The target is a CGNR zinc finger domain-containing protein from Streptomyces, possibly a single domain of it.

Target sequence: MRHAFPGGTPALDFSGTLRFRHRVEPQEDLDSPESLGCWFRECGITERDIPCGAADLREAVTLREAIHRLVAARMSGEVYDRDALALVNEHARQPTPVPQLTETGRHVEATVGQALACVARDAVGVLGDPDVPLKECAAPDCSQIFVDRSRGARREWCAMDPCGNRIKAAAYRARKRVSGQGERRRVR

Starting minibinder sequence: MRLRFFVRYRFRTPRGVRVLDVEREYDVTADTREEAKEEFLLAAYEAYREFRRRYGGRLLPKYFRVER

Computed backbone of the complex, before any changes:
């Protein structure tokens, strides 16, 4: 697979396609219209790569950023940005793909607009349920938000690769070094 | 070259938002920059785990920065 799906829901996976948001240069995984079509298929919204143009990509990125703002506000206990809320609701109002049953199984034809509506409706469902346990990855520079369905809510990072593995590798190397390096820490 | 790494963890607790700041400075070369980052990631994660064990709470979005 070209894309990662660490969020636990389509809306959080979509939001996470801009990775490492805290960095000076975040990583954009939706870097072409083709990448967007691939994302819809790999997410399971469409059965095949659907045609996407440059305008579709811009619309998708705009919706992604609106979803992210609402998720961050929910987690911080802040008021939703009015424009982001309106945009997500507008997309959620649109038709979604309609699954059909064939002799070979489930079959779904979709447009980009229908695929985005599916993502937006997932966002409404996640944000509308206060019991959904949202977490941000504990890796210092990672911005991935995910639903923690683990026993005891003990999952701390979005995925082993790269975040879990980075911490494990650093711990291994630190044990092999005799370290005298200081650490400055503040609590408020 | 000197780099300063900084992360602010914020936690929602019943008594309000608690903040943990972790900051380290490293004298680095092109060859040692990635090692310094890895050392910081580990130090920050260990501080986060200790703080969370002590105070609990729900992790809110972080703030992370690297400065010269």
């Amino acid at each position: 697979m070209r894309h990662a799906f660490p969020g636990g829901t389509p809306a959080l996976d979509f939001s996470g396609t801009l990775r490492f948001r805290h960095r000076v240069e975040p990583q954009e995984d939706l870097d072409s219209p083709e990448s967007l079509g691939c994302w819809f298929r790999e997410c399971g919204i469409t059965e095949r790569d659907i045609p996407c143009g440059a305008a579709d990509l811009r619309e998708a990125v705009t919706l992604r950023e609106a979803i992210h703002r609402l998720v961050a506000a929910r987690m911080s206990g802040e008021v939703y940005d009015r424009d982001a809320l309106a945009l997500v609701n507008e997309h959620a109002r649109q038709p979604t793909p309609v699954p059909q049953l064939t002799e070979t199984g489930r079959h779904v034809e979709a447009t980009v607009g229908q695929a985005l509506a599916c993502v937006a409706r997932d966002a409404v469902g996640v944000l509308g349920d206060p019991d959904v346990p949202l977490k941000e990855c504990a890796a210092p520079d990672c911005s991935q938000i995910f639903v923690d369905r683990s026993r005891g809510a003990r999952r701390e990072w979005c995925a082993m690769d790269p975040c879990g593995n980075r911490i494990k590798a650093a711990a291994y190397r630190a044990r092999k070094r005799v370290s005298g390096q200081g650490e400055r820490r503040r609590v408020r | 070259m000197r780099l300063r790494f900084f992360v602010r963890y914020r936690f929602r607790t019943p008594r309000g938002v608690r903040v943990l700041d972790v900051e380290r400075e490293y004298d680095v070369t092109a060859d040692t920059r990635e090692e310094a980052k890895e050392e910081f990631l580990l130090a920050a994660y260990e501080a986060y785990r200790e703080f969370r064990r002590r105070y609990g709470g729900r992790l809110l979005p972080k703030y992370f920065r690297v400065e010269r």

Every structure and binding effect described here is a computational prediction, not a measurement.

What does L42V do to the binder's predicted affinity for the target? Nothing meaningful. Leu42, on the binder's first helix, rests against the target's helical residues Ala170 and Ala171, and the shorter valine still reaches both. A salt bridge from the binder's Lys37 to the target's Asp141 disappears, but either hydrophobic side chain seems adequate here. The starting design remains the incumbent, the best design so far and the basis for the next round.

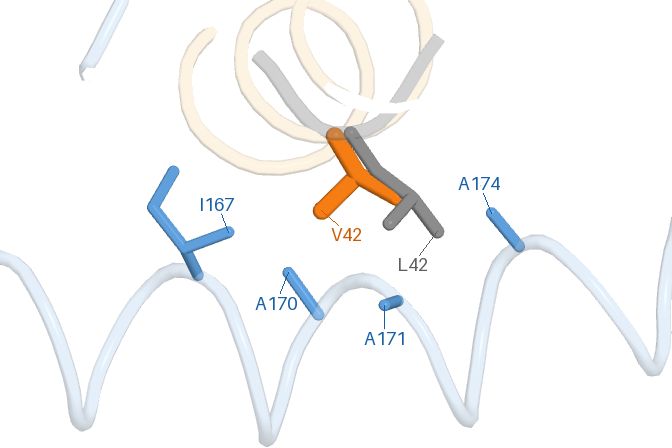
L42V beside the target's Ala170 and Ala171, with the old side chain gray, the new one orange and target residues blue. Throughout, dashed lines are the polar contacts of just the one model drawn; the discussion ignores those that don't recur across predictions.

Is F64Y likely to be harmful to binding? No, it is predicted to be neutral. Phe64, on the binder's third strand, lies against the target's loop residues His22, Pro140 and Asp141. Tyrosine keeps the ring and the same partners, with no evident benefit from its hydroxyl, so the incumbent stands.

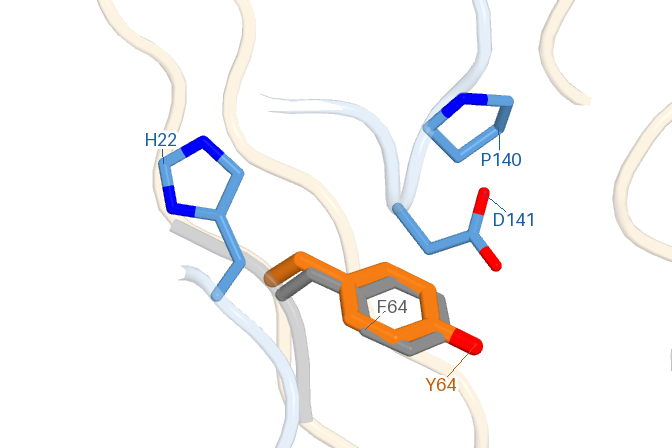
F64Y with the target's His22, Pro140 and Asp141.

Would the F64V variant be a stronger or a weaker candidate for binding? Weaker, the prediction says. With valine, the binder can no longer be placed confidently on the target. A small branched side chain probably cannot span His22, Pro140 and Asp141 as the ring does, and Phe64 stays.

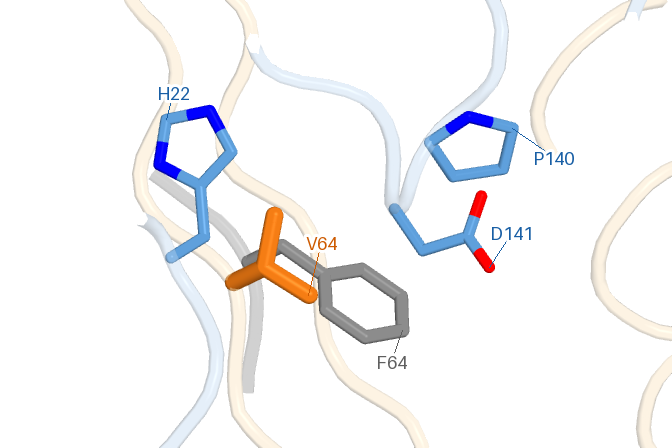
F64V with the target's His22, Pro140 and Asp141.

In which direction does V66I push predicted binding? Nowhere; it stays put. Position 66 is also on the binder's third strand, but neither valine nor isoleucine touches the target consistently. The extra carbon appears to matter little, and the incumbent is unchanged.

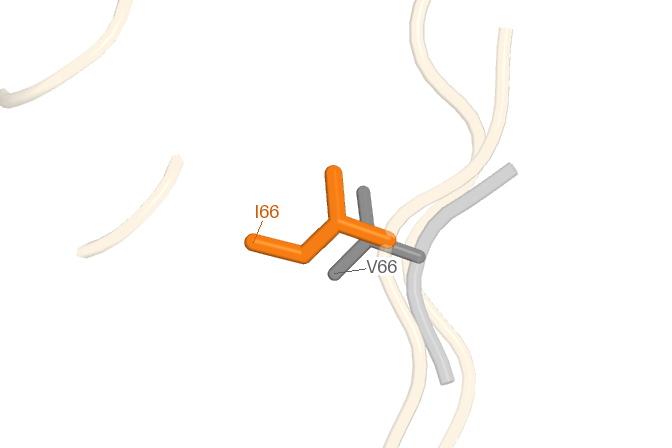
V66I, with no target residue close enough to be drawn.

Is V7I expected to enhance or reduce affinity? It is expected to reduce it. Val7, on the binder's first strand, sits against the target's Pro140, whereas isoleucine leaves the binding arrangement uncertain. The same small enlargement tolerated at position 66 may crowd this site or disturb the binder's own packing. Val7 is retained.

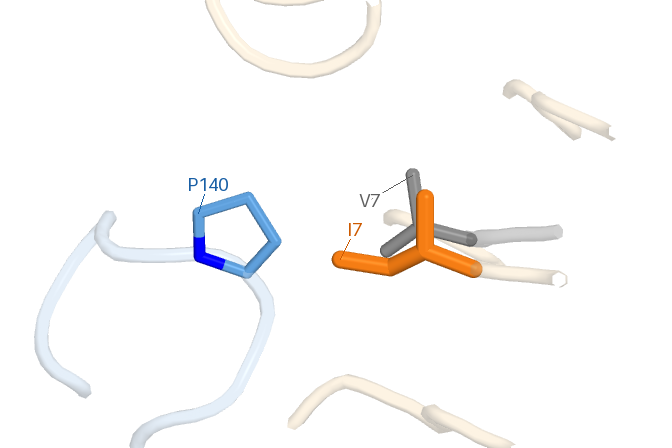
V7I with the target's Pro140.

What does F64N do to predicted affinity? It lowers it. Asparagine puts a short polar amide where the binder's ring met the target's His22, Pro140 and Asp141, and no reliable model of the complex emerges. Together with the valine and tyrosine results, this suggests that the position needs a broad aromatic surface. The incumbent holds.

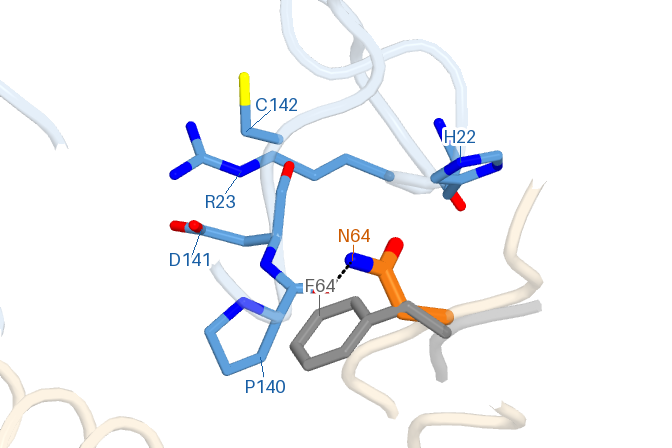
F64N with the target's His22, Arg23, Pro140, Asp141 and Cys142.

Is K62P likely to harm binding? Yes, and the predicted loss is large. Lys62, in a binder loop, forms a salt bridge and a backbone hydrogen bond with the target's Glu136. It also hydrogen-bonds to the target's backbone at Cys137, Ala139 and Cys142, and leans on Pro140. Proline has neither the charged amino group nor a backbone NH, and it constrains the loop. Any of these differences could explain why the complex is no longer predicted with confidence. Lys62 stays.

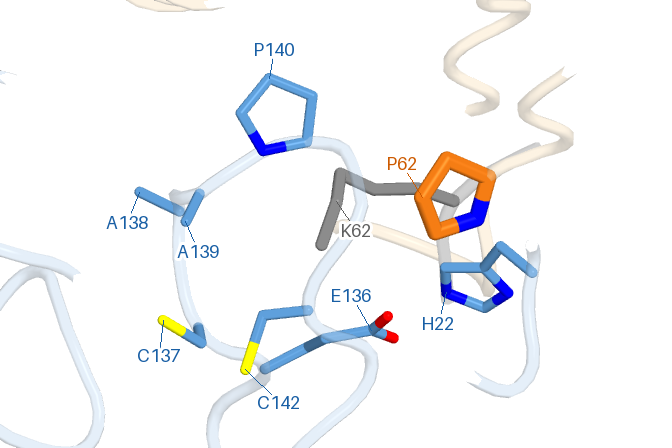
K62P with the target's His22, Glu136 to Pro140, and Cys142.

Would R10Y make a stronger or a weaker candidate? Neither; in the prediction it seems equivalent. Arg10, on the binder's first strand, only grazes the target's Ser76, and tyrosine finds no lasting partner. Little appears to be at stake in this contact, and the replacement is not adopted.

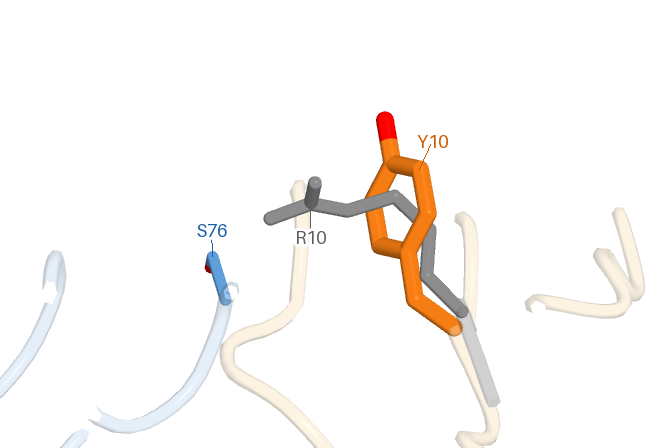
R10Y with the target's Ser76.

Which way does L20Y move computed binding? Nowhere of note. Leu20, on the binder's second strand, brushes Arg185 and Arg186 in the target's tail, while tyrosine makes no stable contact. Elsewhere, the binder's Arg52 gains a hydrogen bond to the backbone of the target's Ala153, without appreciable benefit. The starting design is still the incumbent.

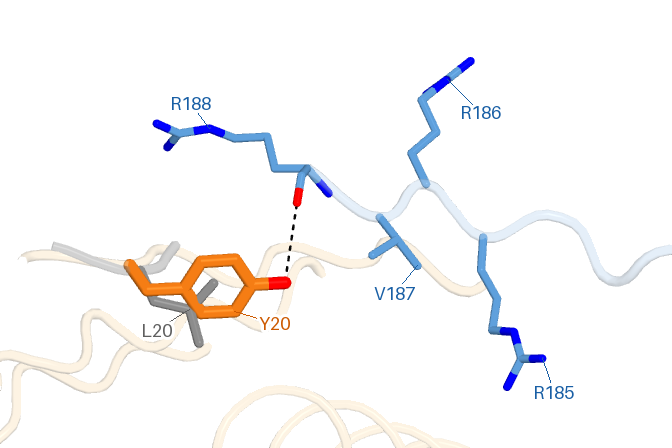
L20Y with the target's Arg185 to Arg188.

Is K37Y expected to be affinity-enhancing or affinity-reducing? It is expected to be enhancing. Lys37, on the binder's first helix, forms a salt bridge with the target's Asp141, but this puts its positive charge near the target's Arg23 and Arg166. Tyrosine hydrogen-bonds to both Arg23 and Asp141 and also lies against Asp141. A neutral side chain that can donate and accept hydrogen bonds plausibly suits this mixed-charge patch by engaging it without repulsion. The K37Y design becomes the incumbent.

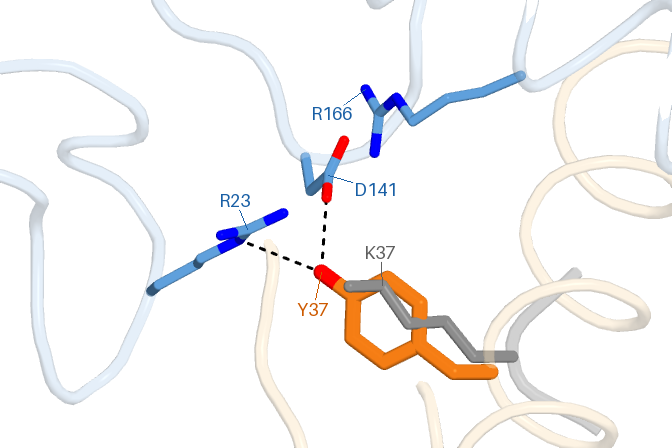
K37Y with the target's Arg23, Asp141 and Arg166.

What does Y9W do to the modelled affinity? It raises it. In the incumbent, Tyr9 on the first strand makes only glancing contact with the target's Ala138 and Pro140. Tryptophan settles against both, so its larger ring probably covers this nonpolar surface more fully. The binder's Lys62 also gains packing against the target's Glu136, while its Val7 loses touch with Pro140. Y9W is carried forward alongside K37Y.

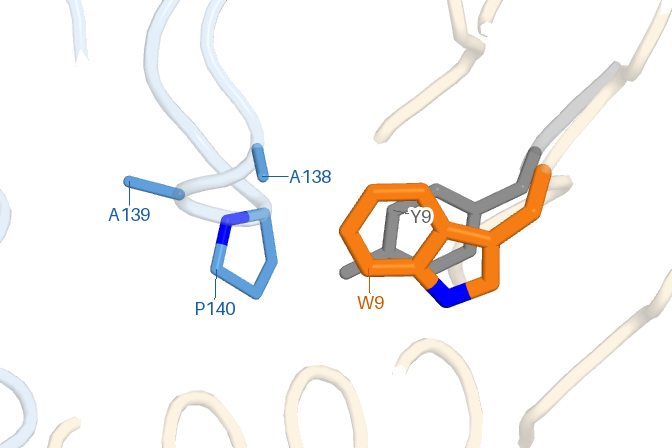
Y9W with the target's Ala138, Ala139 and Pro140.

Is F64Y likely to be harmful on this new incumbent? Yes, it is now predicted to be very harmful. Tyrosine again meets the same target residues as phenylalanine: His22, Pro140 and Asp141. The binder's Tyr37 gains a hydrogen bond to the target's Arg166, and its Leu41 loses contact with Asp141, but these changes do not readily explain so large a drop. A replacement that is neutral in one background need not be neutral in another. Phe64 remains.

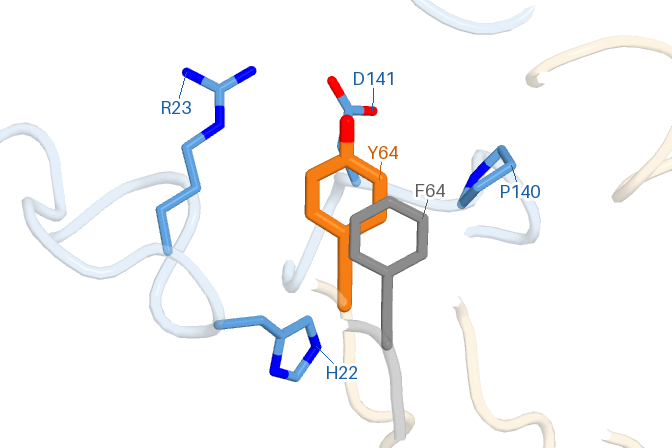
F64Y with the target's His22, Arg23, Pro140 and Asp141.

Would the Y45I variant bind more strongly or more weakly? More weakly, according to the prediction. Tyr45, on the binder's first helix, hydrogen-bonds to the target's Glu156 and lies against Trp157 and Ile167. Isoleucine touches Trp157 and Pro140, but loses Ile167 and cannot make the hydrogen bond. The binder's Arg49 picks up a salt bridge with Glu156 and its Val7 regains Pro140, while its Lys62 loses packing against Glu136. The new contacts apparently fall short of replacing tyrosine's reach and hydroxyl, so the incumbent stands.

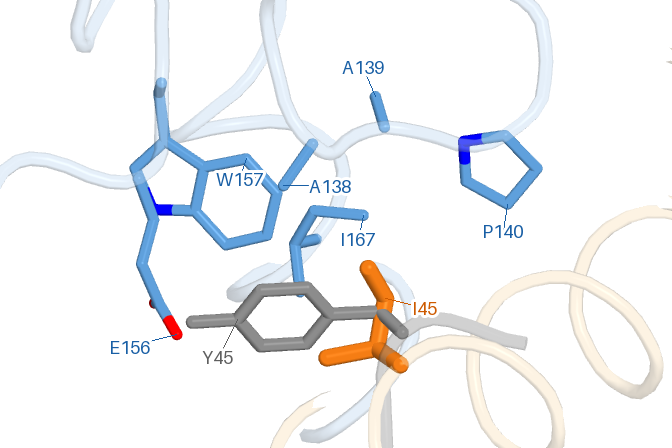
Y45I with the target's Pro140, Glu156, Trp157 and Ile167 among the residues drawn.

In which direction does L41K push predicted binding? Sharply downward. Leu41, on the same binder helix, sits against the target's Pro140 and Asp141. Lysine keeps both contacts and adds a salt bridge to Asp141, but brings a positive charge close to the target's Arg23. The binder shifts and makes some new contacts, yet loses the links from its Trp9, Tyr37 and Glu38 to the target's Ala138, Arg23 and Arg173, respectively. As at position 37, pairing a lysine with Asp141 seems a poor bargain beside Arg23. Leu41 is kept.

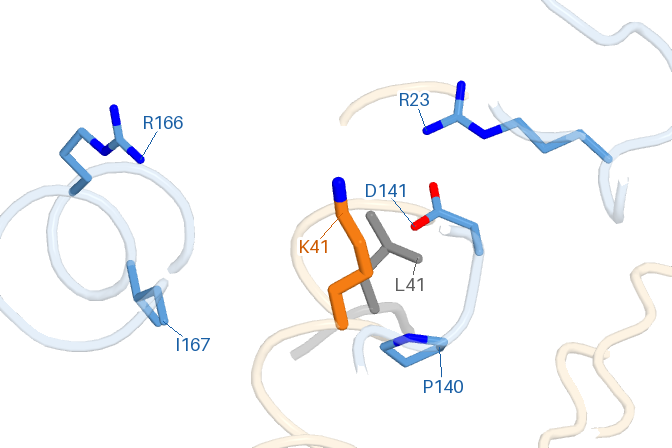
L41K with the target's Arg23, Pro140, Asp141, Arg166 and Ile167.

Is L42K expected to strengthen or weaken binding? It is expected to weaken it greatly. Lysine keeps leucine's contacts with the target's Ala170 and Ala171 and extends to Ala174. Meanwhile, the binder's Trp9 trades packing against the target's Ala138 for a hydrogen bond to its backbone, and Val7 regains Pro140. Since valine is tolerated in the first round, the likely problem is a charge placed against alanines that cannot compensate for it. The incumbent is unchanged.

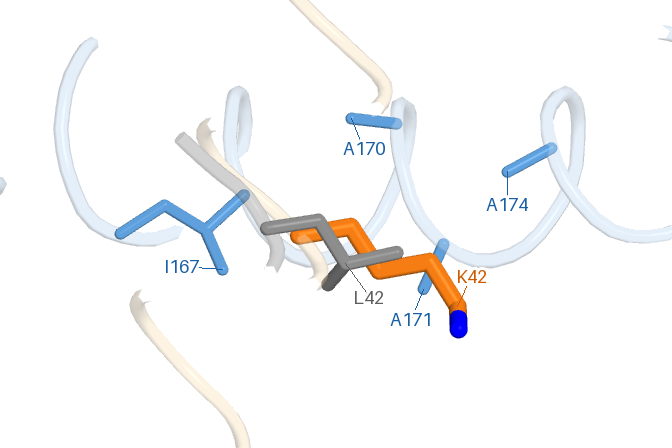
L42K with the target's Ile167, Ala170, Ala171 and Ala174.

What does A44K do to predicted affinity? It lowers it by a wide margin. Ala44, on the binder's first helix, presses its methyl group against the target's Pro140. With lysine there is no dependable model of the bound state, probably because a long, charged side chain does not fit so close an approach. Ala44 stays.

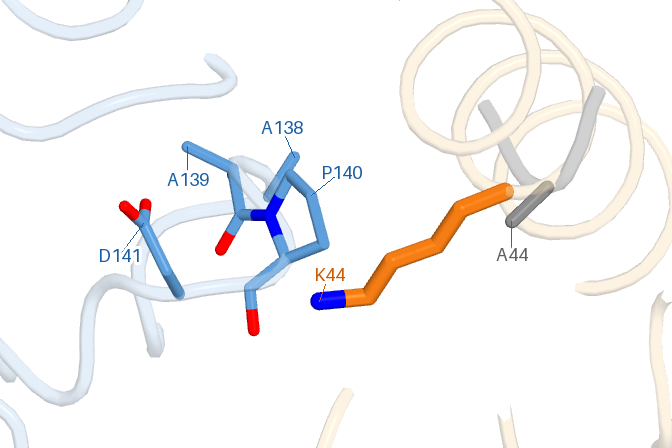
A44K with the target's Ala138 to Asp141.

Is F11V likely to hurt binding? No, it is predicted to help. Neither phenylalanine nor valine at this position on the binder's first strand keeps a contact with the target. Elsewhere, the binder's Leu60 comes to rest on the target's Ser76, and its Trp9 loses Ala138. The contacts give no clear explanation, though the smaller side chain may let the nearby binder structure settle differently. F11V joins K37Y and Y9W in the incumbent.

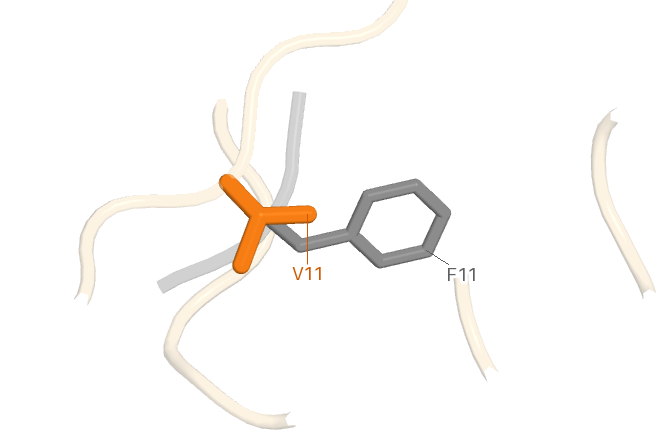
F11V, with no target residue close enough to be drawn.

Would R12K give a stronger or a weaker candidate? A weaker one, the prediction suggests. Arg12, on the binder's first strand, hydrogen-bonds to the backbone of the target's Ser76. Lysine preserves the charge but holds no contact, which points to the reach and hydrogen-bonding geometry of arginine's guanidinium group as the useful features. Arg12 is retained.

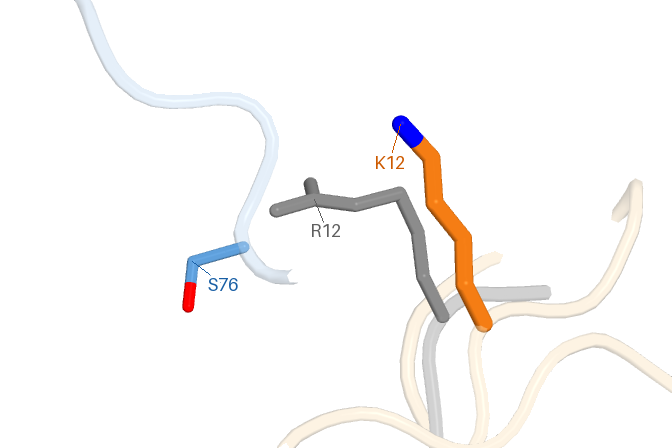
R12K with the target's Ser76.

The best design overall carries Y9W, F11V and K37Y. It is predicted to bind far better than the starting design, with a confidently modelled interface.

Final sequence: MRLRFFVRWRVRTPRGVRVLDVEREYDVTADTREEAYEEFLLAAYEAYREFRRRYGGRLLPKYFRVER

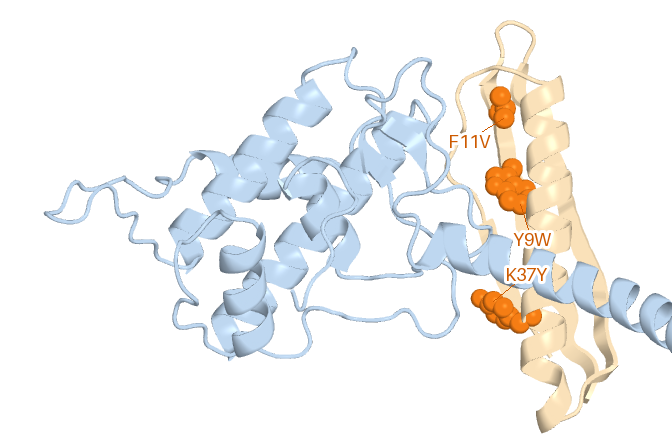
The final complex, with the target pale blue, the binder pale orange and the side chains that differ from the start as orange spheres.

The predictions favor a binder that surrounds the target's Pro140 with well-fitted nonpolar side chains: tryptophan at binder position 9, leucine at 41, a small alanine at 44 and phenylalanine at 64. Position 42 suits a hydrophobic residue facing the target's Ala170 and Ala171. Tyrosine serves where packing and hydrogen bonding are both available, at 37 beside the target's Arg23 and Asp141, and at 45 beside its Glu156 and Trp157.

The favored polar anchors are the binder's Lys62, which engages the target's Glu136 and the following loop backbone, and its Arg12, which reaches Ser76. The binder's Glu35 and Glu38 also pair with the target's Arg177 and Arg173, though neither is tested. Away from direct contact, valine is preferred to phenylalanine at binder position 11.

The predictions argue against lysine at binder positions 12, 37, 41, 42 and 44, proline at 62, and isoleucine at 7 or 45. They also disfavor small side chains at 64, where even tyrosine is costly once Tyr37 and Trp9 are in place.